Student: The target is a mycobacterial protein of the nuclear transport factor 2 family. Its sequence is: MPQTAADPPKSDEDQIREVLSGVVEAYNNADFNKYVSYFCPSERSGLGDVSQLRQNRSDTGRLSFDDISIDVTGDTAKVTATATVENEDEPDTQTVDFVKEDGRWMMLLFEDKCSA

The starting minibinder, 85 residues long, is: SYEEFKRRREEIEALIEDPKLRRFFRFLTYMGYFESLEEYKEFLKYYAEEARREGVRLKTSEERIEYFKKKLREFKRLREERERQ

A model of the two together, with the target as the first chain:
């Protein structure tokens, strides 16, 4: 009986890396609807509007993340990444919380609960 | 211009002595949490006044960041209340 390898399931770590890539892409394109969708619902009222995102993107230049480290515990994770923007001299290393709800990993930046 | 905005932002950020807190604050700016430099200054004033009033002694960057987040949540709620008239 031949054995075929099944495609590996996406790990929580892989899902979180996809969210980070999506955040960067949305920021760089100033796509506000996609951008805010990567954040917990509780965070969204604090993120301004499309005009603010366009101005920030223009001010900073392109964003990238490097040196990503992800530590998953159940439905939460701590993610450390080094952010670089073109128009700033120094990289910025931050640890950000992620929360998984309804099968989706989302950023929880300064609120204490993911749901609104 | 962006150069003038960046200079003014950096002057405000220099008021934050802890480098890790300063970088977290700058990161929130990129993420869109402040509408203007005036909001920046209002928040930092609120933060400093609240820290003094509560007599907090914050020994690590992590403690300072957690306190900063708490005060930012309070500040945003107070602003929302004012806007409702």
């Amino acid at each position: 009986m031949p054995q075929t390898a099944a495609d590996p399931p996406k790990s929580d770590e892989d899902q979180i890396r996809e969210v980070l890539s999506g955040v960067v892409e949305a920021y760089n394109n100033a796509d506000f609807n996609k951008y805010v969708s990567y954040f917990c619902p509780s965070e969204r009222s604090g993120l301004g509007d499309v005009s603010q995102l366009r101005q920030n993107r223009s001010d900073t230049g392109r964003l990238s993340f490097d040196d990503i480290s992800i530590d998953v515990t159940g439905d939460t994770a701590k993610v450390t990444a080094t952010a670089t923007v073109e128009n700033e001299d120094e990289p910025d290393t931050q640890t950000v919380d992620f929360v998984k709800e309804d099968g989706r990993w989302m950023m929880l930046l300064f609120e204490d609960k993911c749901s609104a | 211009s962006y150069e003038e905005f960046k200079r003014r932002r950096e002057e405000i950020e220099a008021l934050i002595e802890d480098p890790k807190l300063r970088r977290f604050f700058r990161f929130l700016t990129y993420m869109g949490y402040f509408e203007s430099l005036e909001e920046y200054k209002e928040f930092l004033k609120y933060y400093a006044e609240e820290a003094r009033r509560e007599g907090v002694r914050l020994k690590t960057s992590e403690e300072r960041i957690e306190y900063f987040k708490k005060k930012l949540r309070e500040f945003k709620r107070l602003r929302e209340e004012r806007e409702r008239q």

Where does it sit?

Tutor: Across target helices, strands and loops, including acidic Asp59 and Glu88 and hydrophobic Val96, Leu109 and Phe110. The binder's second helix supplies many of the contacts, helped by its first and fourth. Every structure here is predicted, and every binding verdict is computed from those structures rather than measured.

Student: Does the binder stick better with histidine in place of Tyr30 and methionine in place of both Lys69 and Arg73?

Tutor: No, predicted binding is far worse. Second-helix Tyr30 rests against target Thr60, Val85 and Glu88, while fourth-helix Lys69 and Arg73 hydrogen-bond to the target backbone at Leu109 and Phe110. The mutant has no reliable placement, and no single mutation can be blamed.

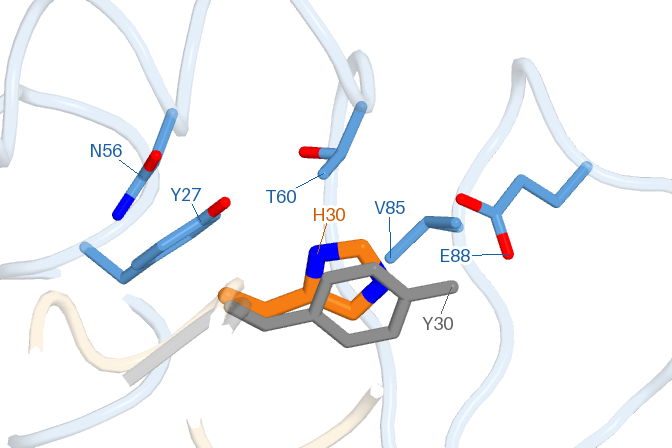
Histidine (orange) in place of Tyr30 (gray), with target residues including Thr60, Val85 and Glu88 in blue. These views use one predicted model apiece and draw its polar contacts as dashes; the discussion ignores those that don't recur across predictions.

Student: Good or bad for binding: asparagine in place of Phe27?

Tutor: Very bad, by prediction. This second-helix ring lies against target Gln94, Val96 and Leu109. With asparagine, no convincing complex emerges, plausibly because a small polar group cannot cover that largely nonpolar patch.

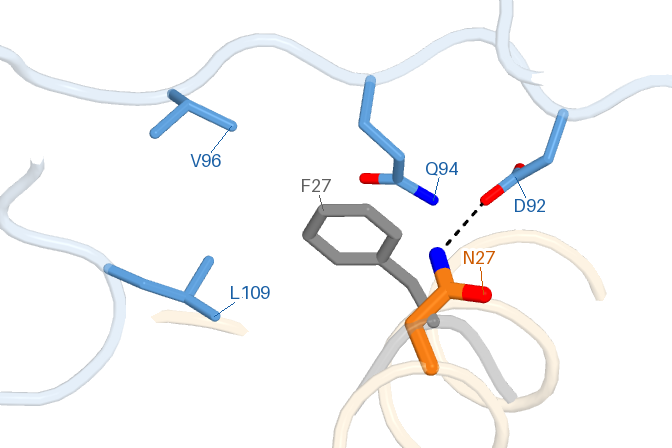
Asparagine in place of Phe27, near target Gln94, Val96 and Leu109.

Student: What happens to affinity with lysine in place of Arg9?

Tutor: Predicted affinity holds steady, so the starting design remains the incumbent, our best so far. Arg9, on the first helix, forms a salt bridge with target Glu88. Lysine makes no lasting contact, though its positive charge may still suit the acidic surroundings.

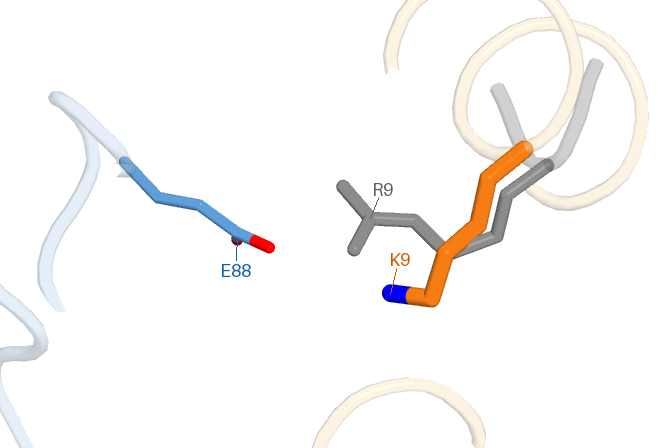
Lysine in place of Arg9, near target Glu88.

Student: Does binding rise with arginine in place of Phe5?

Tutor: Yes, modelled binding rises, and this mutant becomes the incumbent. Phenylalanine only grazes target Asp59 from the first helix. Arginine forms a salt bridge with it and leans on target Gln55, so complementary charge probably helps.

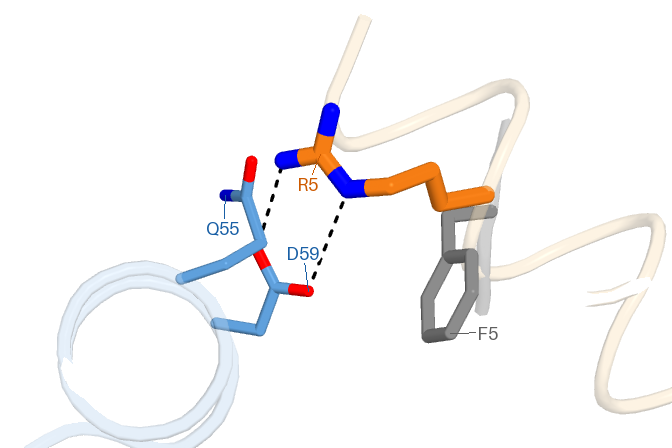
Arginine in place of Phe5, near target Gln55 and Asp59.

Student: What do isoleucine in place of Arg5, serine in place of Lys6 and lysine in place of Leu72 do to binding?

Tutor: They weaken predicted binding. Isoleucine gives up Arg5's contacts, position 6 only brushes the target either way, and fourth-helix position 72 still meets target Phe110. The lost salt bridge is a likely cause, but it is not isolated.

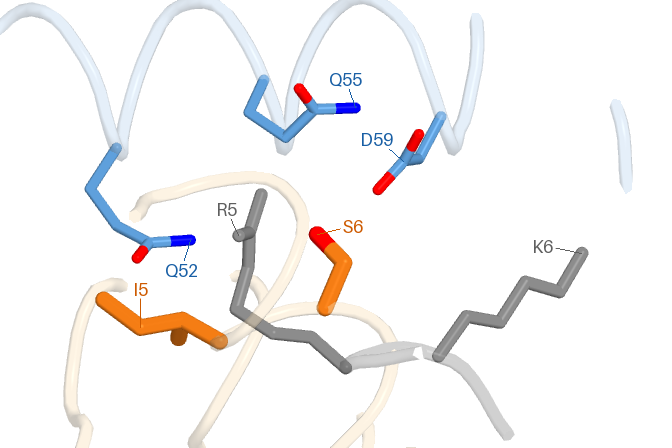
Isoleucine and serine in place of Arg5 and Lys6, with the old binder overlaid on the new pose, near target Gln52, Gln55 and Asp59.

Student: Does phenylalanine in place of Tyr30 reduce affinity?

Tutor: No, it raises computed affinity and is kept. The ring loses its hydrogen bond to target Glu88 and its contact with Val85, but stays against Thr60 and Glu88. Meanwhile, binder Arg26 and Lys69 gain hydrogen bonds to the target backbone. This spot may prefer a nonpolar side chain.

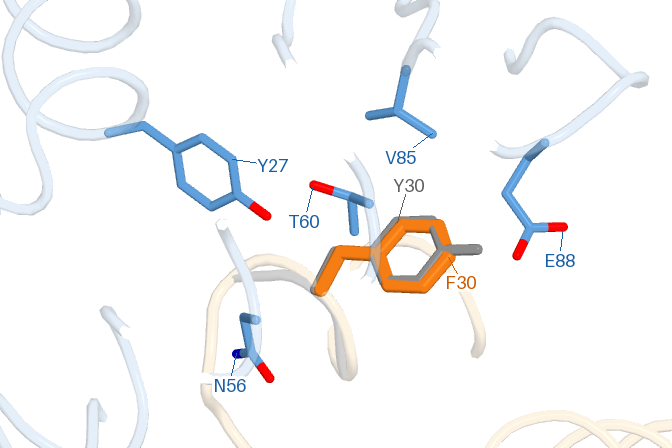
Phenylalanine in place of Tyr30, near target Thr60, Val85 and Glu88.

Student: Does phenylalanine in place of Tyr46 make the binder stick better?

Tutor: No, predicted binding stays roughly level, and Tyr46 remains. Neither ring makes sustained contact with the target from the third helix.

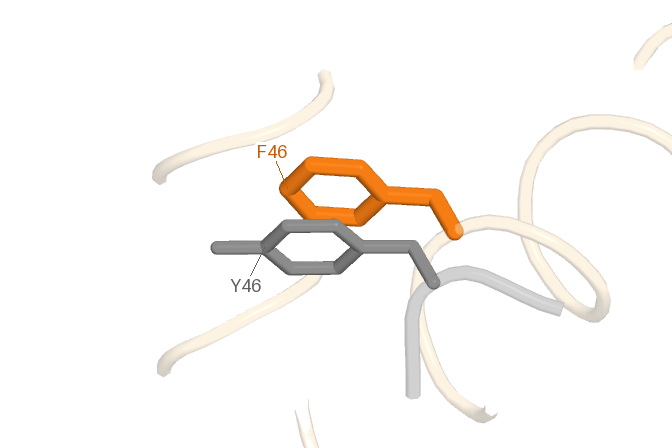
Phenylalanine in place of Tyr46, with no target residue close enough to draw.

Student: Is valine in place of Tyr33 good or bad?

Tutor: Good, by prediction, and it joins the incumbent. In the loop after the second helix, tyrosine hydrogen-bonds to target Glu43 and touches Gly46, Leu47, Leu109 and Phe110. Valine keeps only the Phe110 contact, so the contacts do not readily explain the gain.

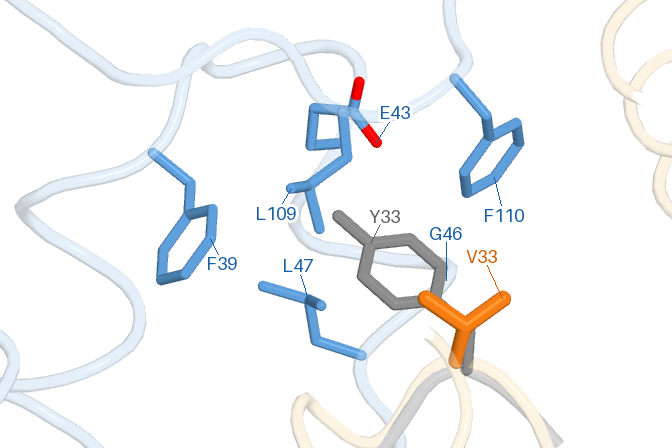
Valine in place of Tyr33, near target Glu43, Leu47, Leu109 and Phe110.

Student: How does affinity respond to tyrosine in place of Arg26?

Tutor: Modelled affinity falls. From the second helix, arginine forms salt bridges with target Glu88 and Asp92 and a hydrogen bond to the Glu90 backbone. Tyrosine merely rests on Glu88, suggesting that this acidic cluster wants a positive partner.

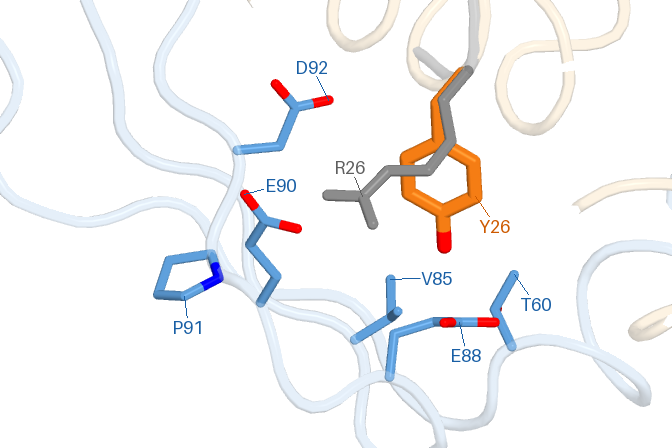
Tyrosine in place of Arg26, near target Glu88, Glu90 and Asp92.

Student: Can you tell whether binding rises with methionine in place of Arg9?

Tutor: It is predicted to fall. The salt bridge to target Glu88 disappears. Lysine also loses it, yet without penalty, so positive charge may matter more here than the particular bridge.

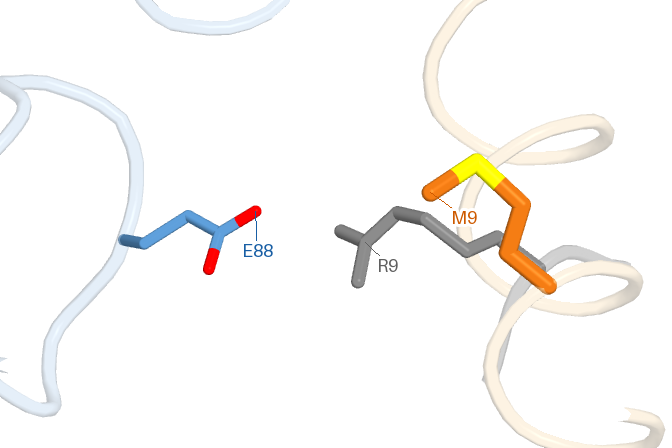
Methionine in place of Arg9, near target Glu88.

Student: What is the effect of tyrosine in place of Arg9, serine in place of Arg23 and valine in place of Arg73?

Tutor: Computed binding weakens greatly. The arginines' salt bridges to target Glu88, Glu90 and Asp112, respectively, all vanish. Tyrosine hydrogen-bonds to target Glu88, serine bonds to Asp92 and Gln94 from the second helix, and valine touches Phe110 and Glu111. Together, these neutral contacts seem a poor exchange for the charges.

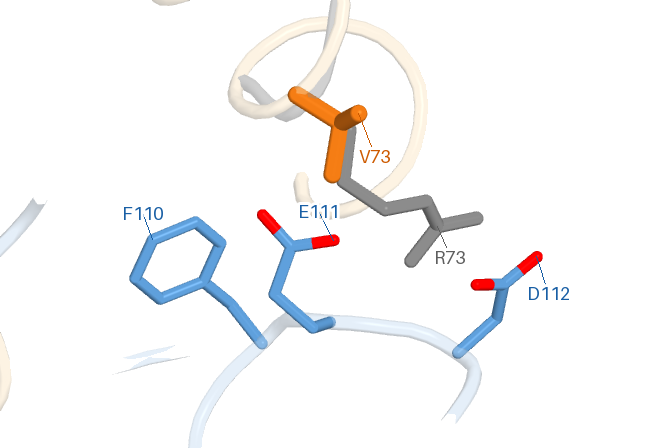
Valine in place of Arg73, near target Phe110, Glu111 and Asp112.

Student: Does methionine in place of Phe27 lower affinity?

Tutor: No, expected affinity is about the same, and Phe27 stays. Methionine covers target Gln94 and Val96 as the ring does. Given the asparagine result, hydrophobic bulk seems more important than aromaticity.

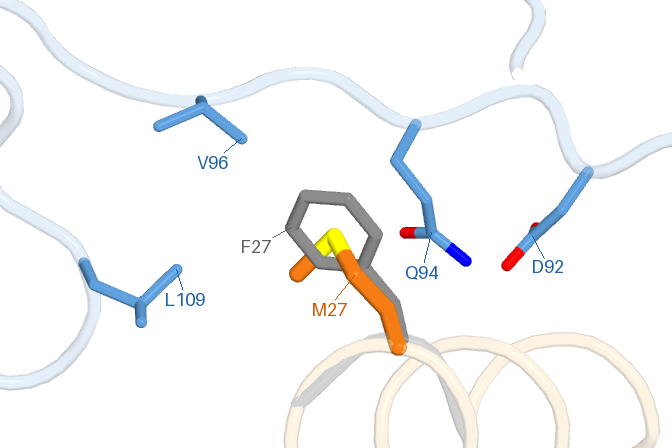
Methionine in place of Phe27, near target Gln94 and Val96.

Student: Does the binder hold on better with arginine in place of Ile65?

Tutor: No, predicted binding hardly moves, so the incumbent stands. Isoleucine, on the fourth helix, has no stable target contact. Arginine reaches target Gln94 and the Thr95 backbone, but those hydrogen bonds may only replace bonds to water.

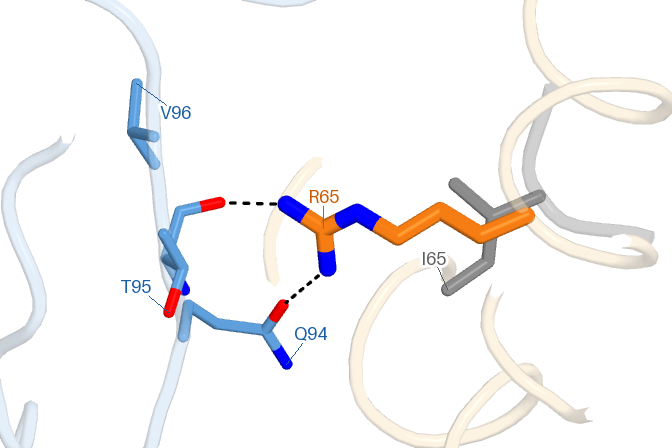
Arginine in place of Ile65, near target Gln94, Thr95 and Val96.

Student: Good or bad: aspartate in place of Glu10, leucine in place of Phe27 and arginine in place of Phe30?

Tutor: Bad for modelled binding. On the first helix, aspartate avoids Glu10's close approach to the like charge of target Glu88. However, leucine loses target Val96, and arginine trades packing against target Thr60 and Glu88 for a Glu88 salt bridge. Lost nonpolar contact may outweigh better charge pairing, though the effects cannot be separated.

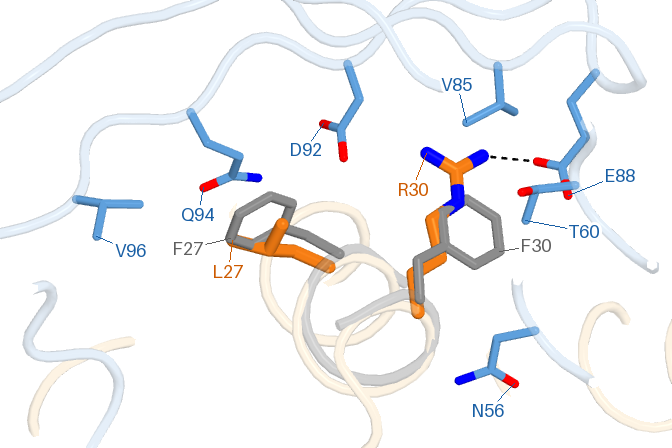
Arginine and leucine in place of Phe30 and Phe27, near target Thr60, Glu88, Gln94 and Val96.

Student: What happens to affinity with asparagine in place of Arg73?

Tutor: Predicted affinity falls. Arginine lies along target Phe110, Glu111 and Asp112, bonding to the Phe110 backbone and pairing with Asp112's charge. Asparagine only skims them, probably lacking both reach and charge.

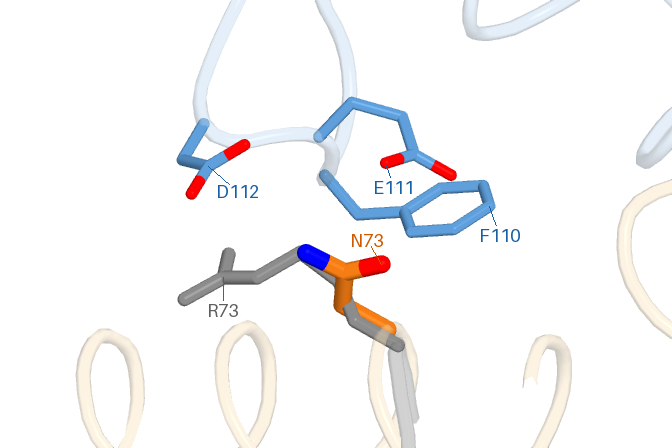
Asparagine in place of Arg73, near target Phe110, Glu111 and Asp112.

Student: Does binding rise with histidine in place of Thr29, methionine in place of Phe30 and arginine in place of Lys45?

Tutor: Yes, computed binding rises, and all three are kept. Binder positions 29 and 30 retain their backbone hydrogen bonds to target Asn56, while third-helix position 45 has no lasting contact either way. Methionine keeps target Thr60 and exchanges Glu88 for Leu63, plausibly a better hydrophobic match, although it cannot be credited alone.

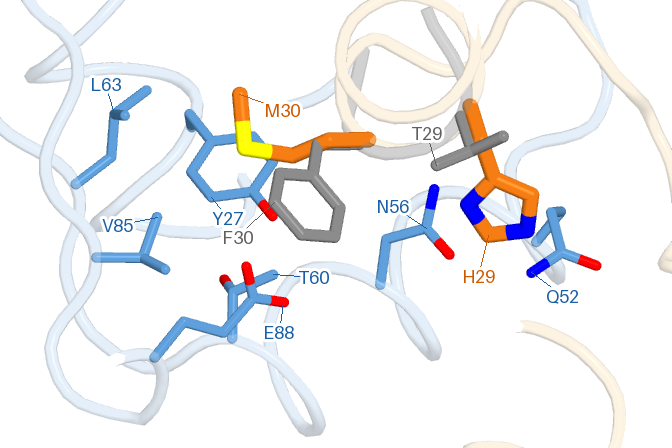
Methionine and histidine in place of Phe30 and Thr29, near target Asn56, Thr60 and Leu63.

Student: Which design is best overall?

Tutor: That last mutant, predicted to bind far better than the start. It carries Arg5, His29, Met30, Val33 and Arg45, and its sequence is: SYEERKRRREEIEALIEDPKLRRFFRFLHMMGVFESLEEYKEFLRYYAEEARREGVRLKTSEERIEYFKKKLREFKRLREERERQ

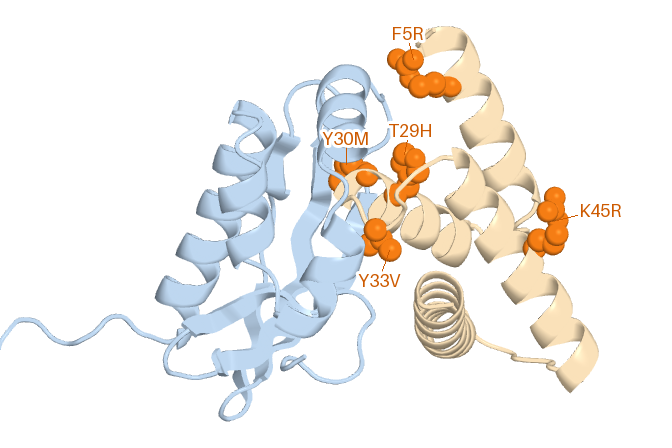
The final complex, with the target pale blue, the binder pale orange and side chains that differ from the start as orange spheres.

Student: So what does this target want from a binder?

Tutor: The predictions favor positive side chains facing its acidic residues: binder Arg5 at target Asp59, Arg9 and Arg26 at Glu88, and Arg73 at Asp112, with lysine tolerated at position 9. They also favor sizeable nonpolar side chains, phenylalanine or methionine, at binder position 27 against target Gln94 and Val96, and at position 30 against Thr60. The second helix's backbone bonds to target Asn56 and Tyr35, while binder Val33 and the fourth helix gather around target Phe110, with valine preferred to tyrosine at 33.

They argue against neutralizing those arginines or putting a small polar residue at 27. Histidine or arginine at 30 also looks unfavorable, though that evidence comes only from combined mutations.